The target is a bacterial CheW-like domain-containing protein.

Target sequence: MLVLNHFSGTRIVATPAALAEAVWPVDALALRTASDELLVFPQQHDVSLSDPHAIIIDDGSYLGGWVDESEGLRFLASHCEWEMPRKRPAFAQGAAAGLPIKLWLTDGRILFIVEAAFAADFLECWHE

Starting binder sequence: DDDDDDDDDEIIAFVNRLIKSRKEFFEKSMERLDIDDEKLKELAKEMEELRGSAKDKESAYELLIKIQKIDDEGLKIIFKKAGLEYSDNSNN

In silico complex, binder last:
Amino acid sequence: MLVLNHFSGTRIVATPAALAEAVWPVDALALRTASDELLVFPQQHDVSLSDPHAIIIDDGSYLGGWVDESEGLRFLASHCEWEMPRKRPAFAQGAAAGLPIKLWLTDGRILFIVEAAFAADFLECWHE
Amino acid sequence: DDDDDDDDDEIIAFVNRLIKSRKEFFEKSMERLDIDDEKLKELAKEMEELRGSAKDKESAYELLIKIQKIDDEGLKIIFKKAGLEYSDNSNN
Repeated sequence: MLVLNHFSGTRIVATPAALAEAVWPVDALALRTASDELLVFPQQHDVSLSDPHAIIIDDGSYLGGWVDESEGLRFLASHCEWEMPRKRPAFAQGAAAGLPIKLWLTDGRILFIVEAAFAADFLECWHE
Repeated sequence: DDDDDDDDDEIIAFVNRLIKSRKEFFEKSMERLDIDDEKLKELAKEMEELRGSAKDKESAYELLIKIQKIDDEGLKIIFKKAGLEYSDNSNN
């Protein structure tokens, strides 16, 4: 079942090359949300990038929750009009039930990441 | 040296977009979570008042600090009103 907990991260805006070469702790999840942007979980305190003009800010607006892959895919099949990537692991973002979500898809589990403002509506859809 | 002018414009533009995005997040949170909170309304106004005040890279970085402080305060209120546990301090 899906339980959403505060999922505090670091948002980084920098050149695509600097983001591509950046190295993170083994337990960090770095999500490439745009060509010039990463969203890294958990929040990072010692960020070092090759781009001297990088913008590094905290972002505490998200909730996250892991579910079994089969449960997650059933929800996505019912509520997403876009196709899930087949590769694992994979990042995806888009609308589910009209609500913006971010996904980290792995073998066996899917992490759902949702902004706090949408959490109530998202969970209502999840439990339909 | 002066090649940095493009970088200053980029960070200033980012900061203004961030201000707008965070103010809209507060307003969206109040609407979607049915929150009626005067402090949160004040924080949204305070956030908007920062828009356009950066003139260079240095002032833009100073604004990022102010934005994060306002954002942290607003998130604490939103999470409390939504019944969600908020991680405090440096984990923000």

All structures and outcomes here are computed predictions, and none has been confirmed by experiment.

## Variant 1

Problem: How does Leu18→Tyr, in the starting binder's first helix, affect predicted affinity?

Solution: Predicted affinity is higher, and this variant becomes the parent for further mutations. Leucine and tyrosine both rest against Ile57, on a target strand. With no new partner, the contacts alone do not explain the gain, though the broad ring may cover this nonpolar side chain more fully.

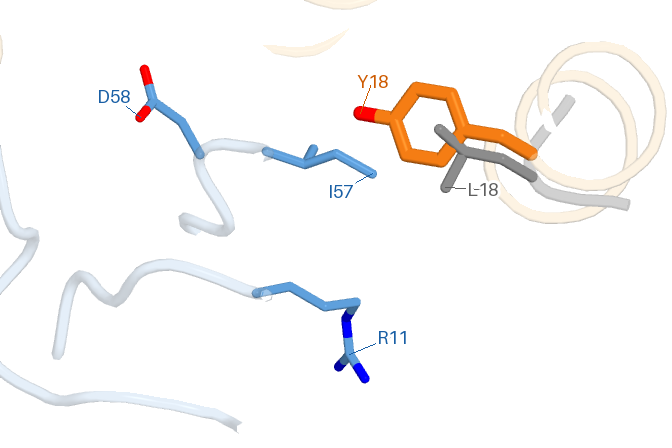
Leu18→Tyr is shown with the old side chain gray, the new one orange, and target residues Arg11, Ile57 and Asp58 blue. Here and below, any dashes link polar atoms that lie close in one sampled model; the description keeps to bonds found in a majority of the models.

## Variant 2

Problem: What follows from combining Glu10→Arg and Phe25→Leu in the binder's first helix with Ala82→Leu in its third?

Solution: The combination is predicted to improve binding and is carried forward. Arg10 forms a salt bridge with target Asp51, which glutamate's negative charge would not suit. Leu82 reaches Ala116 and Ala119 on a target helix, where the short alanine had no steady partner. Leu25 keeps target Glu115 but gives up phenylalanine's contacts with Ser61 and Ala117. Elsewhere, binder Arg22 gains a salt bridge with target Asp59. Charge pairing and added nonpolar contact may both help, but no mutation can be credited individually.

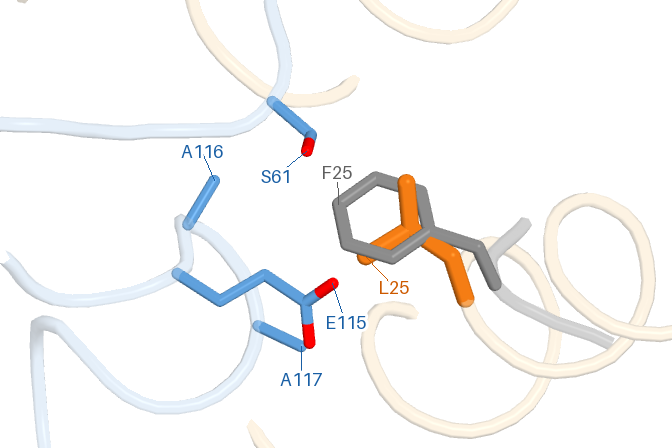
Phe25→Leu is shown with target Ser61, Glu115, Ala116 and Ala117.

## Variant 3

Problem: The binder receives Asp7→Pro in the first helix, Asp72→Asn in the third, and Leu84→Val and Asn89→Ser in the tail loop. How does it fare?

Solution: The calculation favors this variant, making it the parent. Pro7 stays against target His53 without aspartate's hydrogen bond. Val84 keeps leucine's contact with target Leu63 and adds Asn5 and His6, while binder Leu82 also reaches Leu63. Ser89 hydrogen-bonds to target Asp58, whereas asparagine bonded to Gln43. Position 72 has no steady contact before or after. A closer fit around Leu63 is one plausible source of the shared gain.

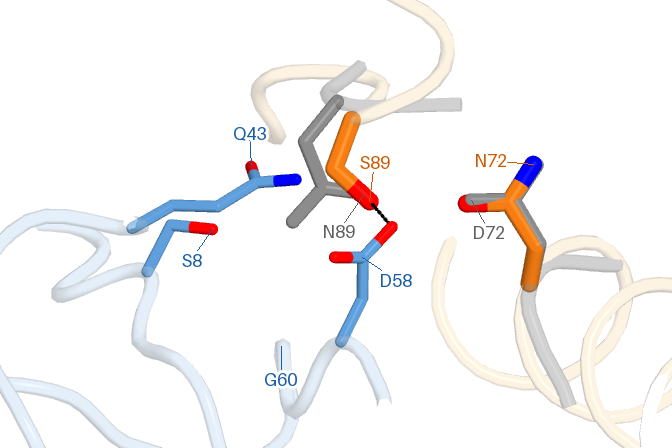
Asn89→Ser and Asp72→Asn are shown with target Ser8, Gln43, Asp58 and Gly60.

## Variant 4

Problem: What does Phe14→Val do in the binder's first helix?

Solution: Predicted affinity is about the same, so the parent stays. Phenylalanine spans target Val13, Ile55 and Ile57, while the smaller valine reaches only the first two. Binder Ser89 also loses its hydrogen bond. Ile57 may remain adequately covered by other binder residues, such as Tyr18 and Leu64.

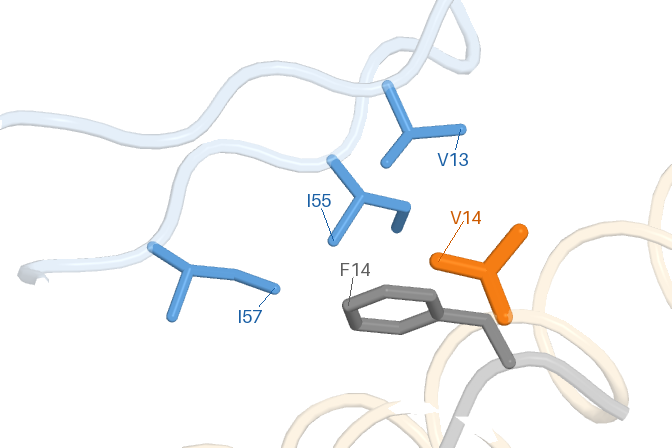
Phe14→Val is shown with target Val13, Ile55 and Ile57.

## Variant 5

Problem: How does the calculation treat Asn92→His, at the binder's C-terminus?

Solution: It shows no clear preference, and the parent is kept. Asparagine only grazes target His45, and histidine finds no steady partner, so little is at stake. Binder Ser89 again loses its hydrogen bond to target Asp58, suggesting that this bond is dispensable.

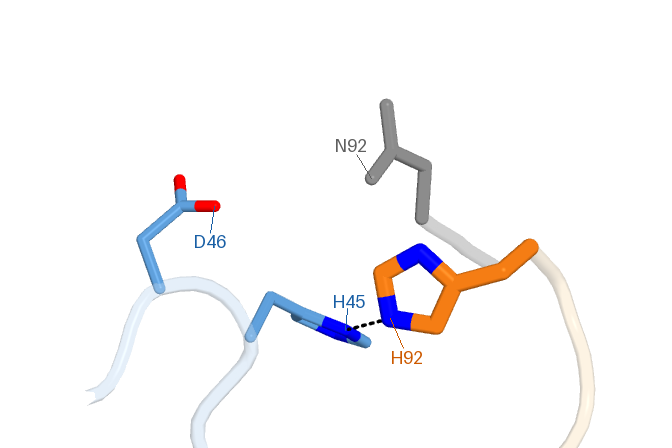
Asn92→His is shown with target His45 and Asp46.

## Variant 6

Problem: What is the effect of Tyr18→Gln in the binder's first helix, Gln68→Lys in the third and Ser87→Glu in the tail?

Solution: Predicted binding is essentially unchanged, and the mutations are not adopted. Gln18 still lies against target Ile57. Lys68 trades glutamine's contact with Ile57 for a salt bridge to target Asp58. Glu87 keeps the hydrogen bond to target His6, which uses the binder's backbone and so needs no particular side chain. The salt bridge might offset the loss of the tyrosine ring, but these effects are not separated.

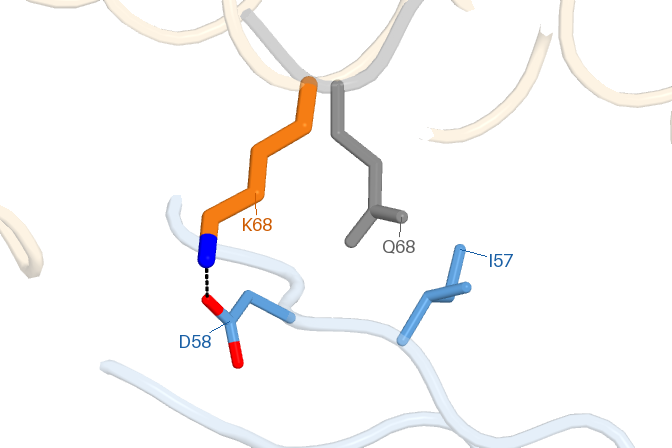
Gln68→Lys is shown with target Ile57 and Asp58.

## Variant 7

Problem: How does Pro7→Tyr, near the binder's N-terminus, compare with the parent?

Solution: The two have similar predicted affinity, so proline stays. Both residues lean on His53, in a target loop. The larger aromatic ring finds no additional partner, which may be why it brings no advantage.

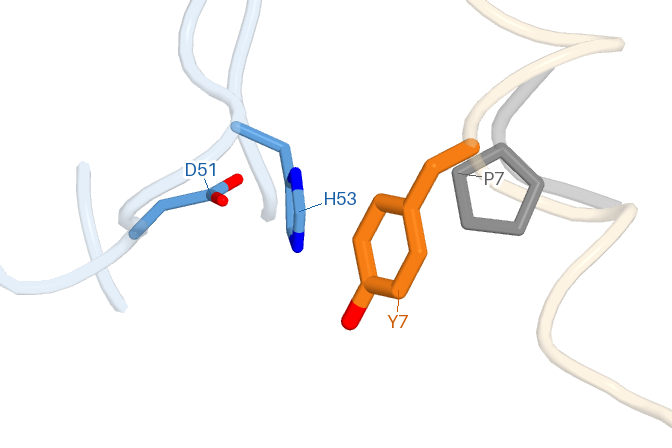
Pro7→Tyr is shown with target Asp51 and His53.

## Variant 8

Problem: What happens with Leu33→Glu in the binder's first helix, Phe79→Leu and Leu82→Phe in the third, and Asn92→His in the tail?

Solution: This variant is predicted to bind more weakly and is set aside. Glu33 loses leucine's light touch on target Ala116, Ala117 and Ala120. Leu79 keeps target His6 and Ala116 but lets go of Leu63, while Phe82 exchanges Ala116 for Ala120. Binder Ser87 loses its backbone bond to His6, and binder Arg32 shifts from target Phe118 to Ala120. His92 has no steady partner and was neutral alone. That points toward the other three mutations, which may disturb the nonpolar fit.

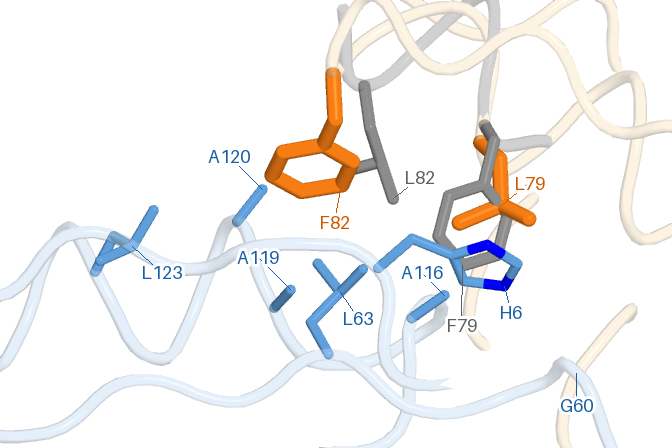
Leu82→Phe and Phe79→Leu are shown with target residues including His6, Leu63, Ala116, Ala119 and Ala120.

## Variant 9

Problem: How does the binder respond to Leu64→Trp and Leu82→Met in its third helix, with Tyr86→Asn in the tail?

Solution: Predicted affinity is far lower, and the parent is retained. In the parent, Leu64 meets target Ile57, Leu82 meets Leu63, Ala116 and Ala119, and Tyr86 meets His6. The variant cannot be placed reliably on the target, so its contacts are unknown. Tryptophan could crowd Ile57, and asparagine could cover His6 poorly, but both ideas are conjecture.

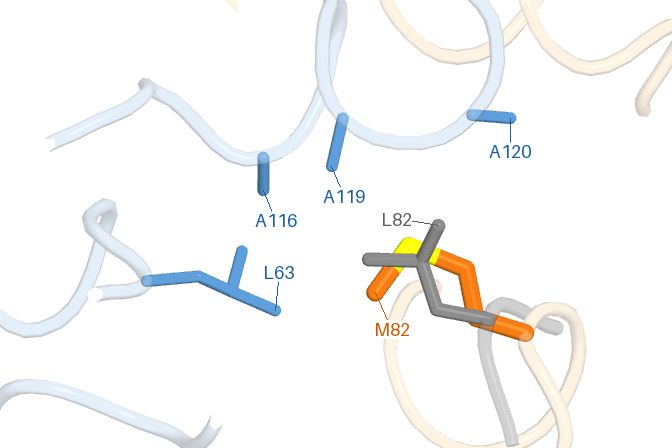
Leu82→Met is shown with target Leu63, Ala116, Ala119 and Ala120, with the variant superimposed on the parent's pose.

## Variant 10

Problem: What results from Leu64→Ala and Leu82→Ile in the binder's third helix, plus Asn92→Ser in the tail?

Solution: These mutations are predicted to impair binding and are dropped. Ala64 no longer reaches target Ile57. Ile82 keeps leucine's three partners, and Ser92 brushes target His45 as asparagine did. Binder Val84 also loses target His6. Lost packing at position 64 is a likely contributor, although isoleucine's different shape could matter too.

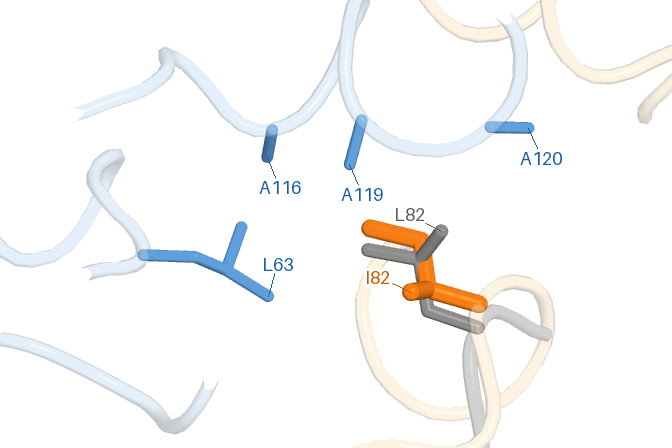
Leu82→Ile is shown with target Leu63, Ala116, Ala119 and Ala120.

## Variant 11

Problem: What does Leu25→Ala, in the binder's first helix, do to predicted affinity?

Solution: It makes little difference, and the parent stands. Alanine gives up leucine's contact with target Glu115 and only skims Ala117. Binder Arg22 loses its bonds to target Asp59 and Ser61, and binder Val84 loses target His6. These contacts apparently contribute little, so a visible salt bridge need not be an important one.

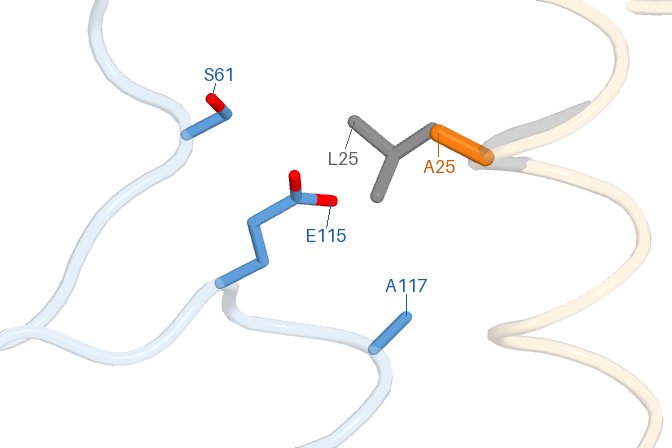
Leu25→Ala is shown with target Ser61, Glu115 and Ala117.

## Variant 12

Problem: How does the binder fare with Phe14→Met and Lys28→Leu in the first helix, Leu75→Pro in the third and Asn92→Phe in the tail?

Solution: The calculation strongly disfavors this variant, which is discarded. Met14 loses target Ile57, as valine did without penalty, and position 28 remains marginal. Pro75 only grazes target Gly60, where leucine covered Gly60 and Ser61. Proline lacks the backbone NH needed for helical hydrogen bonding, so it may also distort the third helix. Phe92 finds a new patch of target Phe7, Leu29, Phe41, Pro42 and Leu111, while binder Ser89 leaves target Asp58. Whatever that patch offers, it does not rescue the combination.

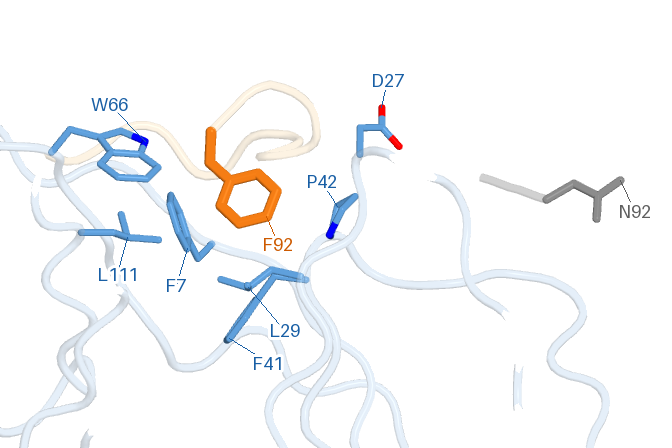
Asn92→Phe is shown with target residues including Phe7, Leu29, Phe41, Pro42 and Leu111, with the parent superimposed on the variant's pose.

## Variant 13

Problem: What comes of Ile11→Ser in the binder's first helix, Ile78→Val and Phe79→Arg in the third, and Tyr86→Phe in the tail?

Solution: Much weaker binding is predicted, so the parent remains. In the parent, Ile11 rests on target Ile55, Ile78 skims Ala116, Phe79 spans His6, Leu63 and Ala116, and Tyr86 meets His6. No dependable pose emerges for the variant. Polar serine and charged arginine seem poor matches for these largely nonpolar sites, while the other two mutations are conservative, but the cause is unresolved.

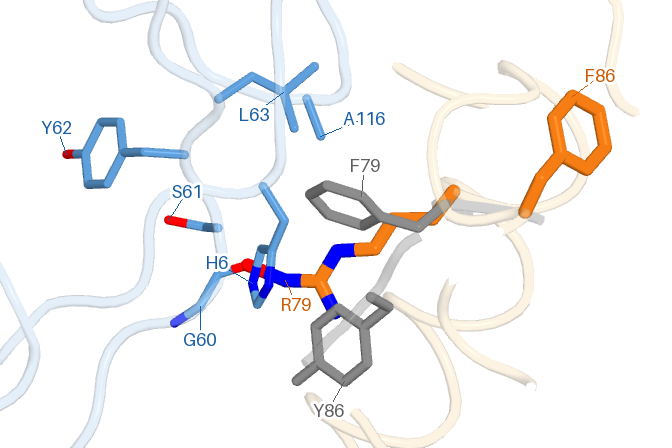
Phe79→Arg and Tyr86→Phe are shown with target residues including His6, Leu63 and Ala116.

## Variant 14

Problem: What is predicted for Arg22→His and Arg32→Tyr in the binder's first helix, with Glu85→Leu and Tyr86→Leu in the tail?

Solution: Predicted affinity is lower, and the variant is not kept. His22 loses arginine's bonds to target Asp59 and Ser61, a loss tolerated in variant 11. Tyr32 keeps target Phe118 but cannot form the salt bridge to Asp121. Positions 85 and 86 both leave target His6, with Leu85 grazing Ala120 and Leu86 meeting Leu123. Binder Leu82 also loses target Leu63 and Ala119. The shifted tail and the missing Asp121 bridge are both plausible causes.

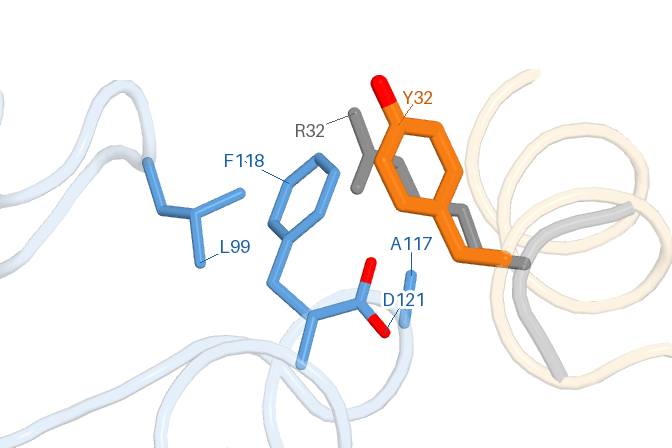
Arg32→Tyr is shown with target Leu99, Ala117, Phe118 and Asp121.

## Variant 15

Problem: What is the outcome of Lys57→His and Tyr61→Phe in the binder's third helix, with Ser89→Pro in the tail?

Solution: Predicted affinity holds roughly level, leaving the parent in place. Binder positions 57 and 61 lose only faint contacts with target His53. Pro89 lacks serine's hydroxyl for bonding to target Asp58 and just brushes that residue and Gln43. All three positions appear peripheral.

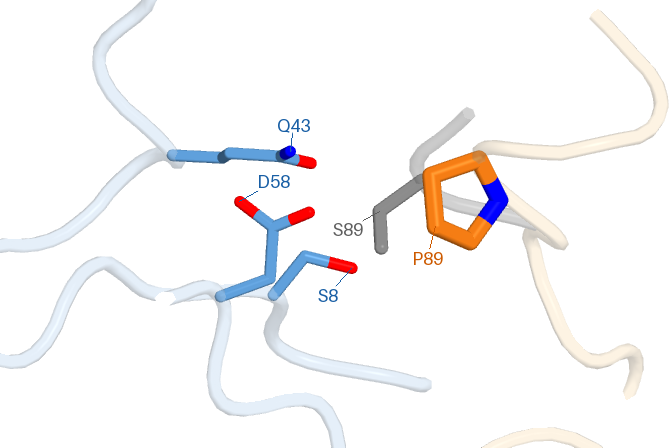
Ser89→Pro is shown with target Ser8, Gln43 and Asp58.

## Variant 16

Problem: How does Pro7→Leu, in the binder's first helix, affect predicted binding?

Solution: There is no appreciable change, and proline is retained. Leucine has no steady contact with the target, so proline's packing against target His53 seems to matter little.

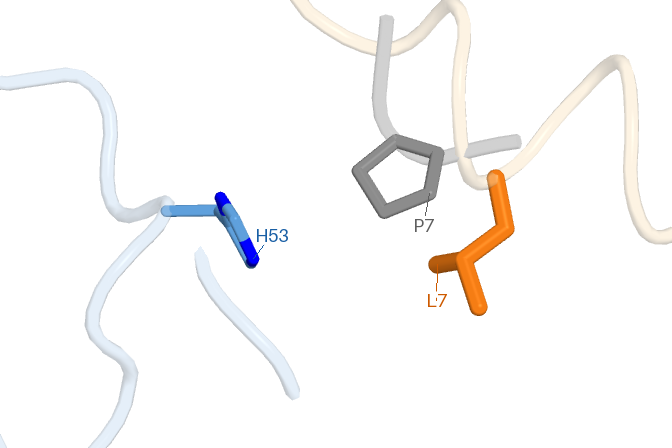
Pro7→Leu is shown with target His53.

## What the predictions favor

Variant 3 is the best design overall, with a confidently modelled interface and predicted affinity far above that of the starting binder. It carries Asp7→Pro, Glu10→Arg, Leu18→Tyr, Phe25→Leu, Asp72→Asn, Ala82→Leu, Leu84→Val and Asn89→Ser.

Final binder sequence: DDDDDDPDDRIIAFVNRYIKSRKELFEKSMERLDIDDEKLKELAKEMEELRGSAKDKESAYELLIKIQKIDNEGLKIIFKKLGVEYSDSSNN

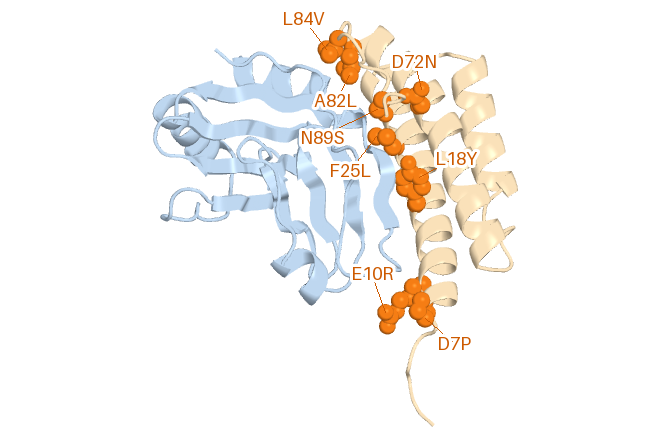
The final complex is shown with the target pale blue, the binder pale orange, and side chains that differ from the start as orange spheres.

The predictions favor nonpolar cover of two target patches. Over Val13, Ile55 and Ile57, the binder supplies Ile11, Phe14, Tyr18 and Leu64. Tyrosine in place of leucine at 18 is the only gain traced to a single mutation, and position 14 also accepts valine. Over target His6, Leu63, Ala116 and Ala119, the favored set is aromatic Phe79 and Tyr86 with aliphatic Leu82 and Val84. Binder Leu75 covers target Gly60 and Ser61, and binder Arg32 offers a positive charge to target Asp121, though the evidence for these and for the second patch comes from combined mutations.

Binder positions 7, 25 and 89 tolerate the substitutions tried, as does 92 with histidine. The calculation disfavors combinations that greatly shrink or enlarge Leu64, put polar or charged side chains at 11 and 79, place proline at 75, or replace Tyr86.